Side-chain replacements in a minibinder against an HNH nuclease domain-containing protein

The target is an HNH nuclease domain-containing protein from Alphaproteobacteria.

Target sequence: MGDTEAERAQKVRIGQDRFRVAVMDYWNRTCPFTGVVEPQLLRASHIIPWADCESDQERLNVHNGLLLSSLWDAAFDSGLVTFDDLGNAIASPSLGKSARLALALEKAPPLQLVDEQRSRLAWHRSEIWVAD

Starting minibinder: MELTEKEKEIAKEAGAMMSYDGGPRYLPVLAKEKDNIIYVLFKKNPDARPPPKKSAVVLRYNADGSDGENKFFDKFSEALKFFLEQ

Predicted complex (target, then binder):
């Protein structure tokens, strides 16, 4: 065990906290699909996962984040839901009827996106979303 | 290839960093430190769901933990060559 390991772990935690703060602020501390505002139920979801980012700058980039309630976050992070360039949710064929109802997918409003988010969502559609 | 104890510690730590968003998408294979820069070679985790499309990644960061960068490779052999050349 070394002091270097503890120092690096602390920097990762600091980066995680900074990303969450930025994403919370960007999305007005509210999940755009559910209206949930309780911080305990909100996740700052990486569009391009942390491990797939090319740099720490990308990992901290607010445009690489969506603020989602826990169920939406799990669906997005696992590739069961993604979004098109207009911000409309796209469900994987693998997403069952009960989950679609729980997410209220049919009533999901489109995300309001900027081009930096669209490019990252295109990557998500290609690399994470479960098309079959 | 055998890693030194320091290299094993680096690889374990880097693996934890690369697993931040959940289960590991990449698994550490080799690690080294040169001139206060750490390099870790990863292979894709075949058990990740969905599995990564890239076969390998070389993570580079300063020994103090700053300036993390990833370089992705379509083939593990290319990543290994890049890693050895650093």
């Amino acid at each position: 065990m070394g002091d270097t390991e503890a120092e690096r772990a602390q920097k990762v935690r600091i980066g995680q906290d900074r990303f969450r703060v930025a994403v919370m602020d960007y999305w007005n501390r509210t999940c755009p699909f559910t209206g949930v505002v309780e911080p305990q139920l909100l996740r700052a979801s990486h569009i391009i996962p942390w491990a797939d980012c090319e740099s720490d700058q990308e990992r901290l980039n607010v445009h690489n984040g969506l603020l989602l309630s826990s169920l939406w976050d799990a669906a997005f992070d696992s590739g069961l839901v993604t979004f098109d360039d207009l911000g409309n949710a796209i469900a994987s064929p693998s997403l069952g009827k009960s989950a679609r109802l729980a997410l209220a997918l049919e009533k999901a409003p489109p995300l309001q996106l900027v081009d930096e988010q669209r490019s990252r969502l295109a990557w998500h559609r290609s690399e994470i979303w479960v098309a079959d | 290839m055998e890693l030194t104890e320091k290299e094993k510690e680096i690889a374990k730590e880097a693996g934890a960093m690369m697993s931040y968003d959940g289960g590991p998408r990449y698994l550490p294979v080799l690690a080294k430190e040169k001139d206060n820069i750490i390099y870790v070679l990863f292979k894709k985790n075949p058990d990740a769901r969905p599995p990564p499309k890239k076969s390998a990644v070389v993570l580079r960061y300063n020994a103090d933990g700053s300036d993390g960068e990833n370089k992705f490779f379509d083939k593990f052999s290319e990543a290994l060559k890049f890693f050895l050349e650093q």

All structures and binding outcomes described here are computed predictions, not measurements.

Step 1 pairs M17->R with M18->F in the binder's first helix. M17 rests against the target's V12 and W50, and M18 against its W50 and A51. The pair is predicted to impair binding, and the variant cannot be placed reliably on the target. A charge or a rigid ring may suit this nonpolar patch less well than flexible methionine, but their effects cannot be separated.

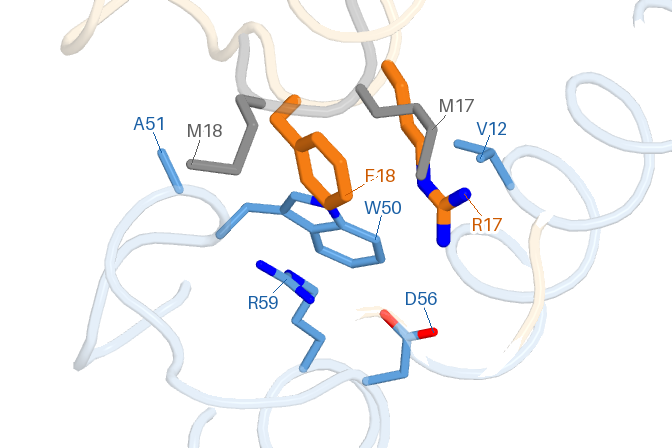
M17->R and M18->F near target V12, W50 and A51, with old side chains gray, new ones orange and target residues blue. Throughout, dashed lines are the polar contacts of just the one model drawn; some don't hold up in repeat predictions, and the text doesn't count them.

Step 2, R25->L, changes a binder loop residue that forms a salt bridge with the target's D52. The result is a large predicted loss, with no dependable binding arrangement. Leucine cannot pair with a carboxylate, which suggests that the salt bridge helps anchor the loop.

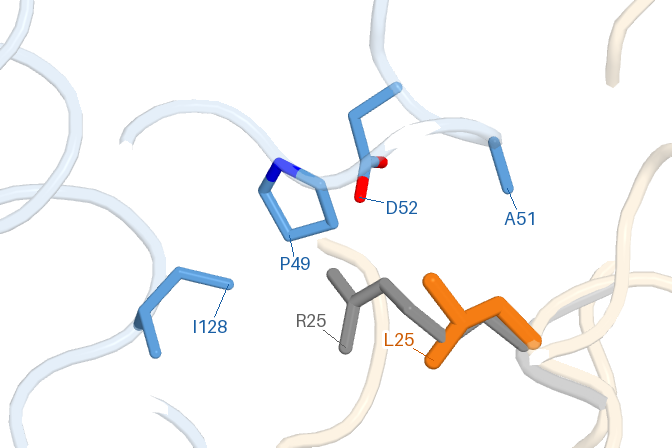
R25->L overlaid on the earlier pose, with target P49, A51, D52 and I128.

In step 3, E69->Y alters a position in the binder's fourth strand that only grazes the target's E54 and S55. Predicted binding is essentially unchanged, so the starting design remains the running best. The tyrosine lies against target S55, and small contacts shift elsewhere, with binder I38 reaching target R8 and binder N70 easing away from target E54. This peripheral position seems to contribute little.

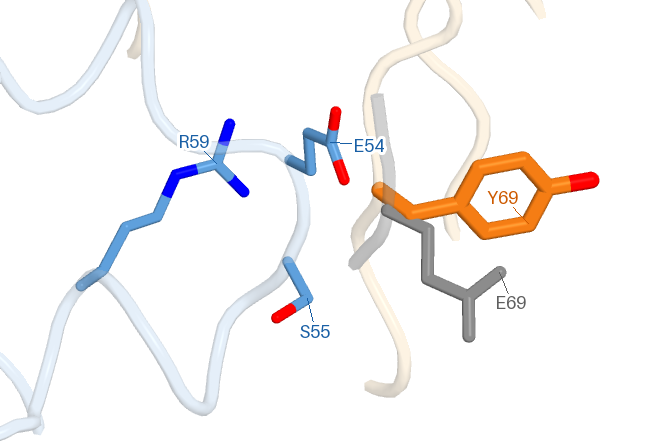
E69->Y beside target E54, S55 and R59.

Step 4 makes N70->E in the same strand. The asparagine hydrogen-bonds to the backbone of the target's A51 and C53 and lies against its E54, with which it also shares a backbone-to-backbone hydrogen bond. The variant underperforms badly in silico, and its placement is uncertain. Glutamate is longer, cannot donate hydrogen bonds and brings negative charge to an acidic loop, any of which could be responsible.

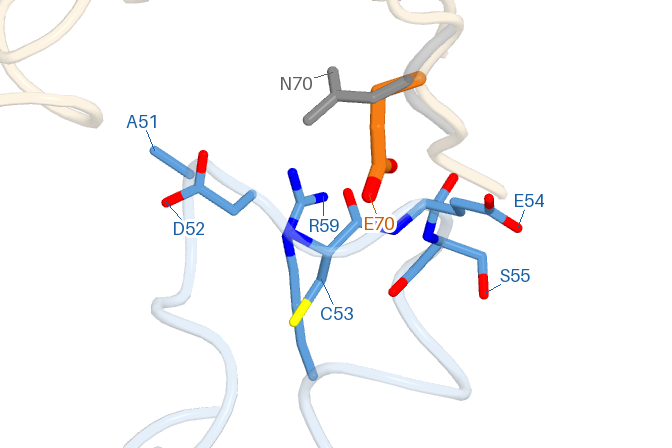
N70->E overlaid on the earlier pose, with target A51 through S55 and R59.

Step 5 combines P50->W and A63->E in two binder loops. P50 touches the target's I128, and the backbone of A63 accepts a hydrogen bond from the target's R8. Together they are expected to reduce affinity sharply, and no trustworthy complex emerges. The bulky indole may not fit, or glutamate may disturb the loop beside target R8.

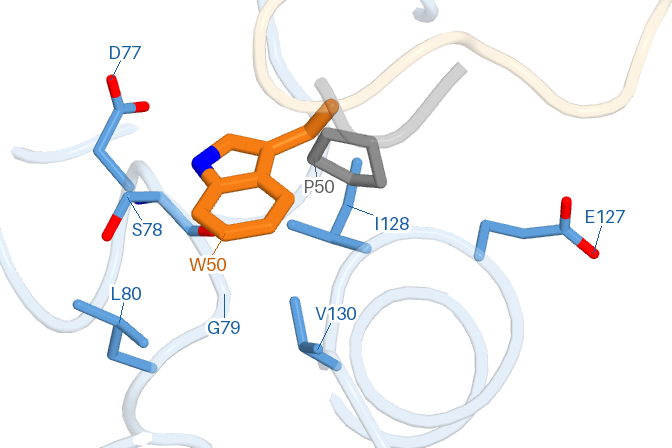
P50->W near target D77, S78, E127, I128 and V130.

Step 6 introduces D64->Y and F72->Y. Binder D64 holds the target's K11 through a salt bridge and a backbone hydrogen bond, while F72, in the fourth strand, covers the target's D52, C53 and E54. A large predicted loss follows, leaving the binder's position unresolved. Removing the charge pair could be costly, as could adding a hydroxyl to a closely fitted ring.

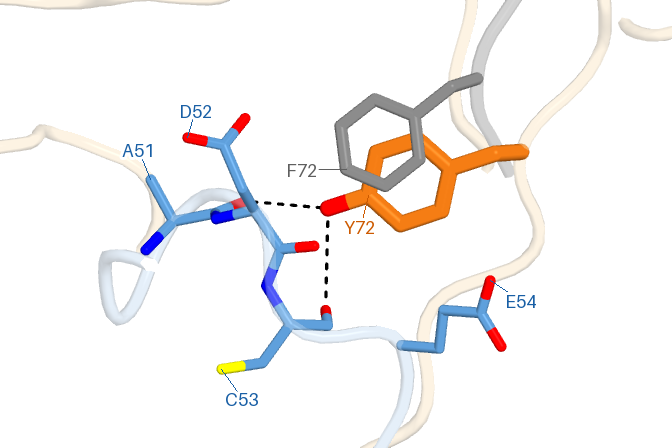
F72->Y beside target A51, D52, C53 and E54.

Step 7, N70->L, returns to the asparagine that bonds to the backbone of target A51 and C53. This replacement is predicted to impair binding severely, and it yields no reliable complex. Leucine is uncharged and close to asparagine in size, so negative charge cannot be the only hazard here. The site probably needs a compact group capable of hydrogen bonding.

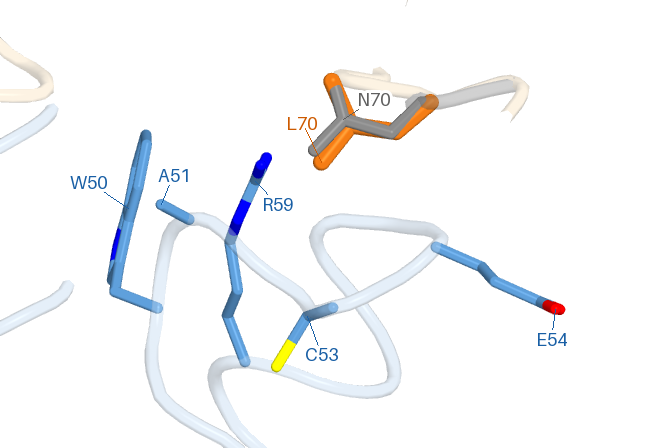
N70->L overlaid on the earlier pose, with target W50, A51, C53, E54 and R59.

In step 8, F72->V replaces the binder ring lying across target D52, C53 and E54. The variant underperforms in silico, with an uncertain placement. Valine is still hydrophobic but much shorter, so the likely explanation is that it cannot cover the same stretch of target loop.

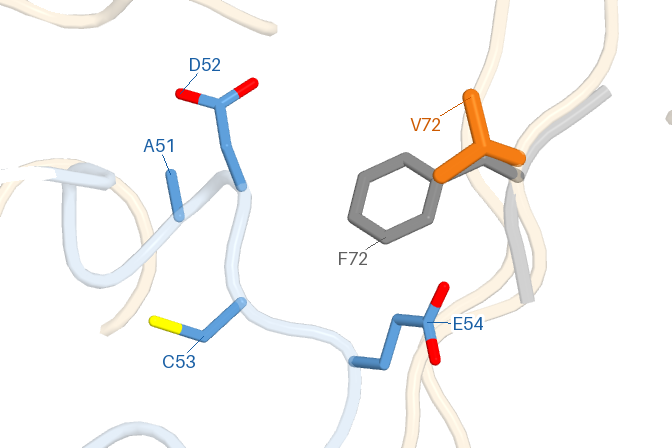
F72->V beside target A51, D52, C53 and E54.

Step 9 joins Y61->Q with N70->D. Y61, in the binder's third strand, leans on the target's R8, and N70 bonds to the backbone of target A51 and C53. Affinity is expected to fall steeply, and the prediction settles on no convincing arrangement. Aspartate keeps asparagine's shape but trades its hydrogen-bond donor for a negative charge, while glutamine removes an aromatic surface from beside the arginine. Either could account for the result.

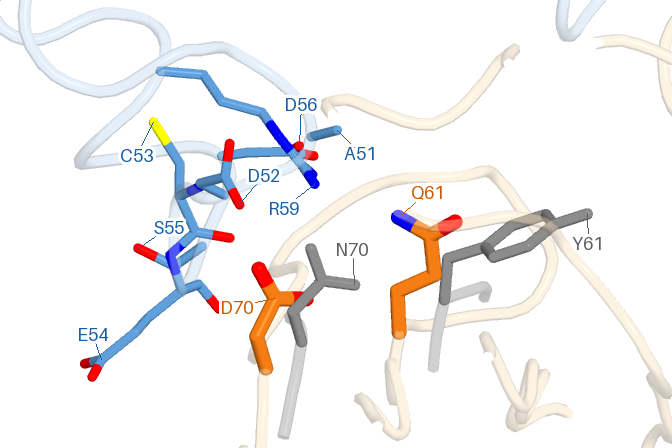
N70->D and Y61->Q overlaid on the earlier pose, with target A51 through D56 and R59.

Step 10 is D21->T, in a binder loop. The aspartate hydrogen-bonds to the target's H46 and to the backbone of its W50, and also rests against that tryptophan. The variant performs on a par with the running best in silico and is not kept. Threonine loses those bonds and only brushes target W50, so they appear less important than they look.

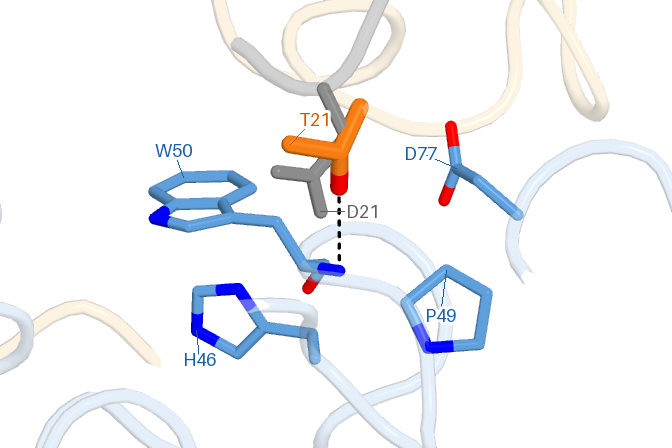
D21->T near target H46, P49, W50 and D77.

Step 11 brings together E9->K and Y20->M. E9, in the binder's first helix, sits close to the like charge of the target's E5, and the loop residue Y20 contacts the target's Q16 and W50. The outcome is a large predicted gain, and both replacements enter the running best.

Binder K9 now forms a salt bridge with target E5, and M20 keeps the tyrosine's partners. Elsewhere, binder D21 settles against target H46 and P49, and binder R25 reaches target I128. Hydrogen bonds disappear from binder Y26 to target D52, binder K53 to the target S126 backbone, and the binder D64 backbone to target K11. Relief of repulsion and a more adaptable side chain beside target W50 are both plausible causes, and this step does not distinguish them.

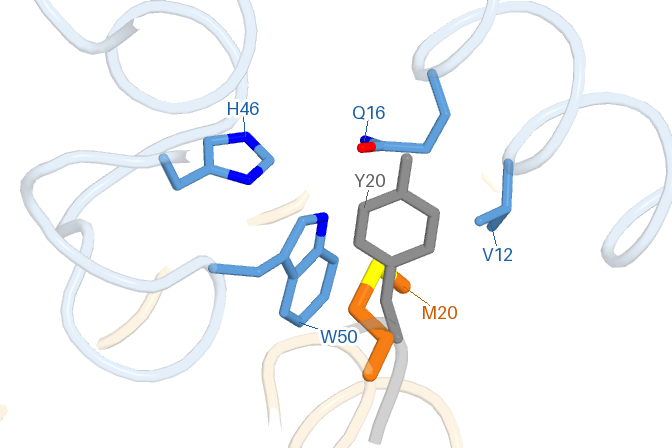
Y20->M among target V12, Q16, H46 and W50.

Step 12 applies Y26->L and N70->E to the new running best. Y26, in the binder's first strand, now only skims target A51 and D52, while N70 retains its bonds to the target backbone. The pair underperforms by a wide margin in silico and has no dependable placement. N70->E alone gave a similar result in step 4, so little can be inferred about the leucine.

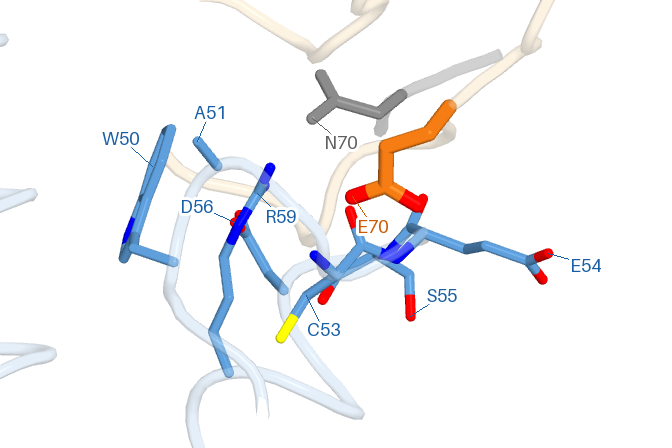
N70->E overlaid on the earlier pose, with target W50, A51, C53 through D56 and R59.

In step 13, P50->L accompanies F72->Y. The binder's proline touches target I128, and its phenylalanine spans target D52 through E54. The combination is expected to reduce affinity greatly, and the complex becomes uncertain. F72->Y has now appeared in two pairs with large predicted losses, which casts suspicion on the hydroxyl without isolating its effect.

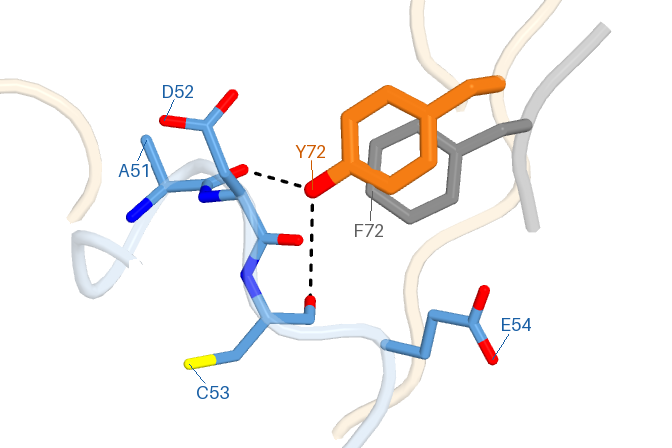
F72->Y alongside target A51, D52, C53 and E54.

Step 14 couples K9->L with P50->M, changing the binder's salt-bridge partner for target E5 and its proline beside target I128. Predicted binding holds steady, and the running best stands. Leucine has little contact with target E5, while methionine reaches both I128 and V130 on the target. The added nonpolar contact may offset the lost salt bridge, or simply avoiding an acid at binder position 9 may be enough. Position 50 can evidently accept a flexible side chain larger than proline.

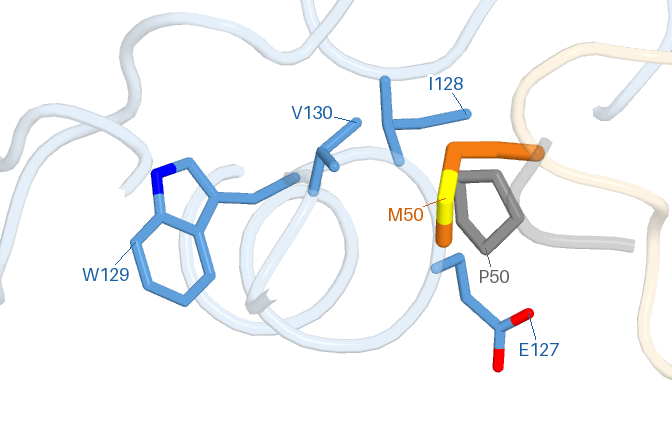
P50->M beside target E127, I128, W129 and V130.

Step 15, M17->Y, changes the binder helix residue nestled against target V12 and W50. It produces a large predicted loss, and the variant finds no reliable position. A rigid ring with a polar tip probably fits this space poorly. Together with step 1, this suggests a preference for a slender, nonpolar side chain.

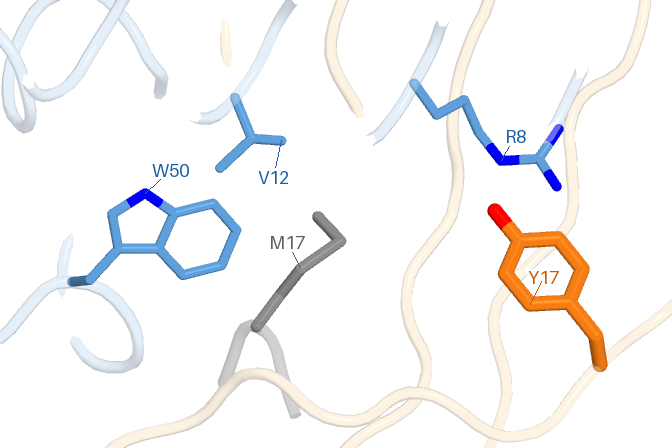
M17->Y overlaid on the earlier pose, with target R8, V12 and W50.

Step 16 makes N70->S, again replacing the binder amide that bonds to the backbone of target A51 and C53. The replacement is predicted to improve binding and joins the running best. Serine gives up those bonds but preserves the backbone pairing with target E54, lies against that residue and gains a hydrogen bond to target R59. Asparagine's particular bonds are therefore dispensable. A small, neutral, polar side chain seems to be what fits, consistent with the predicted losses for variants carrying glutamate, leucine or aspartate.

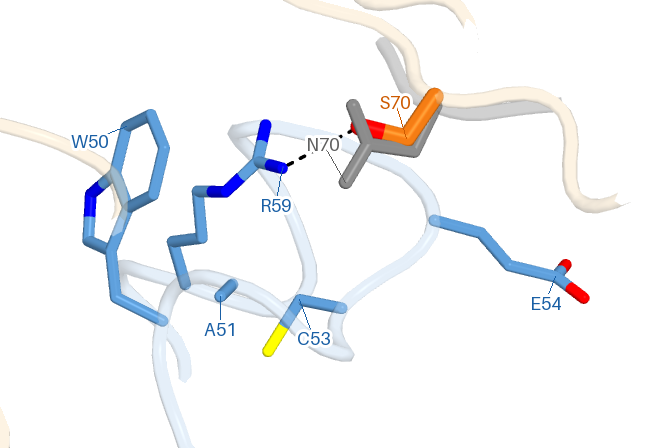
N70->S among target W50, A51, C53, E54 and R59.

In step 17, G68->K adds a side chain to a binder loop position that hydrogen-bonds to target D56 through its backbone alone. The variant outperforms the running best in silico and takes its place. The backbone bonds survive, and the lysine lies along target W50 and D56, forming a salt bridge with the latter. Its backbone also bonds to target R59, and the binder D64 backbone regains its bond to target K11. Lysine probably suits the site because its hydrocarbon stem can meet the tryptophan while its charged tip meets the acid.

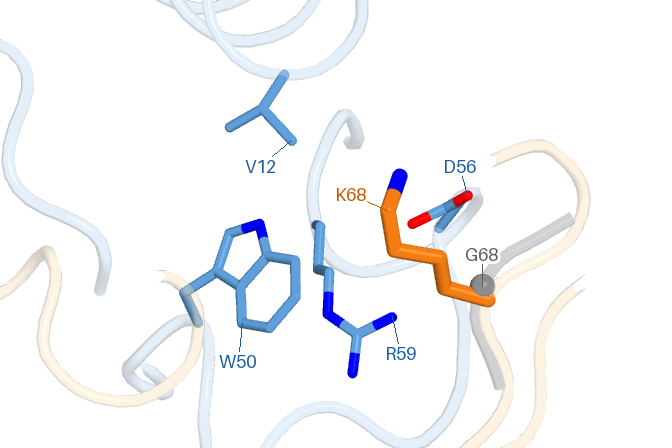
G68->K among target V12, W50, D56 and R59.

Step 18 pairs M20->Q with D21->Y. Binder M20 contacts target Q16 and W50, and D21 hydrogen-bonds to target H46 and the W50 backbone. The result is a predicted loss. Both positions change partners: glutamine touches target P49, while tyrosine meets target A74 and D77 and bonds to D77 through its backbone. Hydrogen bonds from binder K53 to target S126 and from binder D64 to target K11 also vanish. The loop appears displaced from target W50, though either replacement could be the cause.

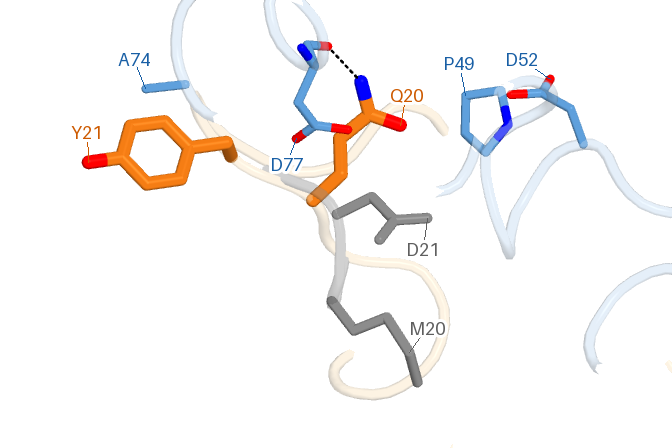
D21->Y and M20->Q, with the earlier binder overlaid on the new pose, near target P49, D52, A74 and D77.

Step 19, R25->Y, replaces the binder arginine that lies against target D52 and I128 and forms a salt bridge with D52. It is expected to reduce affinity drastically, and no credible complex is obtained. Tyrosine offers bulk and a hydrogen-bonding group but, like leucine in step 2, no positive charge, which points again to the salt bridge.

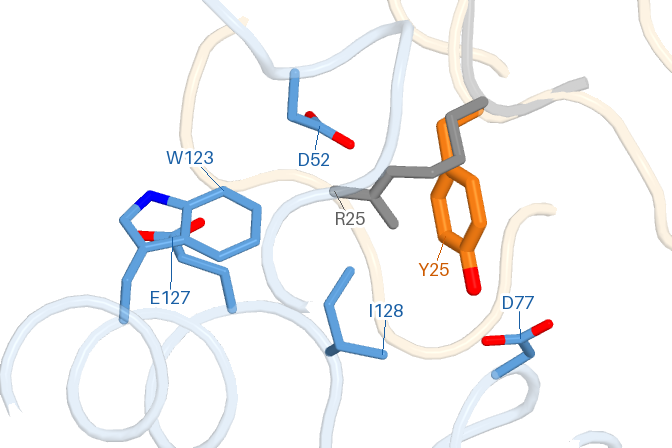
R25->Y overlaid on the earlier pose, with target D52, D77, W123, E127 and I128.

The best design overall comes from step 17 and carries E9->K, Y20->M, G68->K and N70->S. It far outperforms the starting design in silico, and its interface is predicted with confidence.

Final minibinder: MELTEKEKKIAKEAGAMMSMDGGPRYLPVLAKEKDNIIYVLFKKNPDARPPPKKSAVVLRYNADGSDKESKFFDKFSEALKFFLEQ

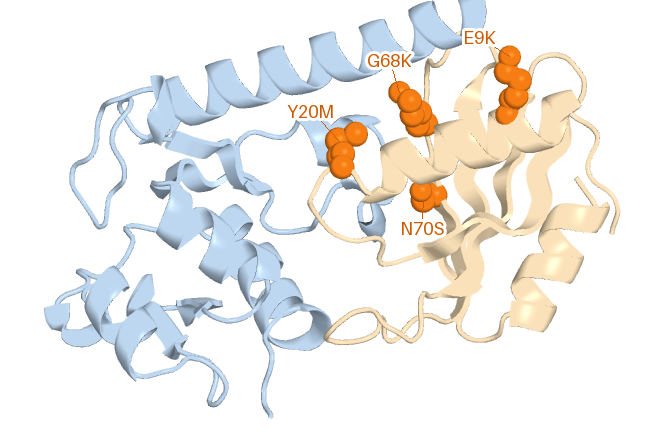
The whole final complex, with the target pale blue, the binder pale orange and side chains that differ from the start as orange spheres.

The predictions favor a binder that surrounds the target's W50 with flexible, nonpolar side chains and meets nearby acids with positive charge. Methionines at binder positions 17, 18 and 20 supply the nonpolar surface, with the clearest evidence at 17. Arginine at 25 pairs with target D52, and lysine at 68 with target D56. Along the target's D52 to E54 segment, the favored arrangement is backbone pairing with a small, neutral, polar residue at binder position 70, preferably serine, and phenylalanine at 72. Binder positions 21 and 69 tolerate threonine and tyrosine respectively, and leucine at 9 with methionine at 50 is also accepted.

The predictions disfavor tyrosine at binder position 17, an uncharged residue at 25, acidic or branched hydrophobic side chains at 70, and shrinking 72 to valine. More tentatively, because these were changed only in pairs, they argue against an acid facing target E5, tyrosine at binder position 72, and disturbing the contacts of binder positions 61, 63 and 64 with the target's R8 and K11.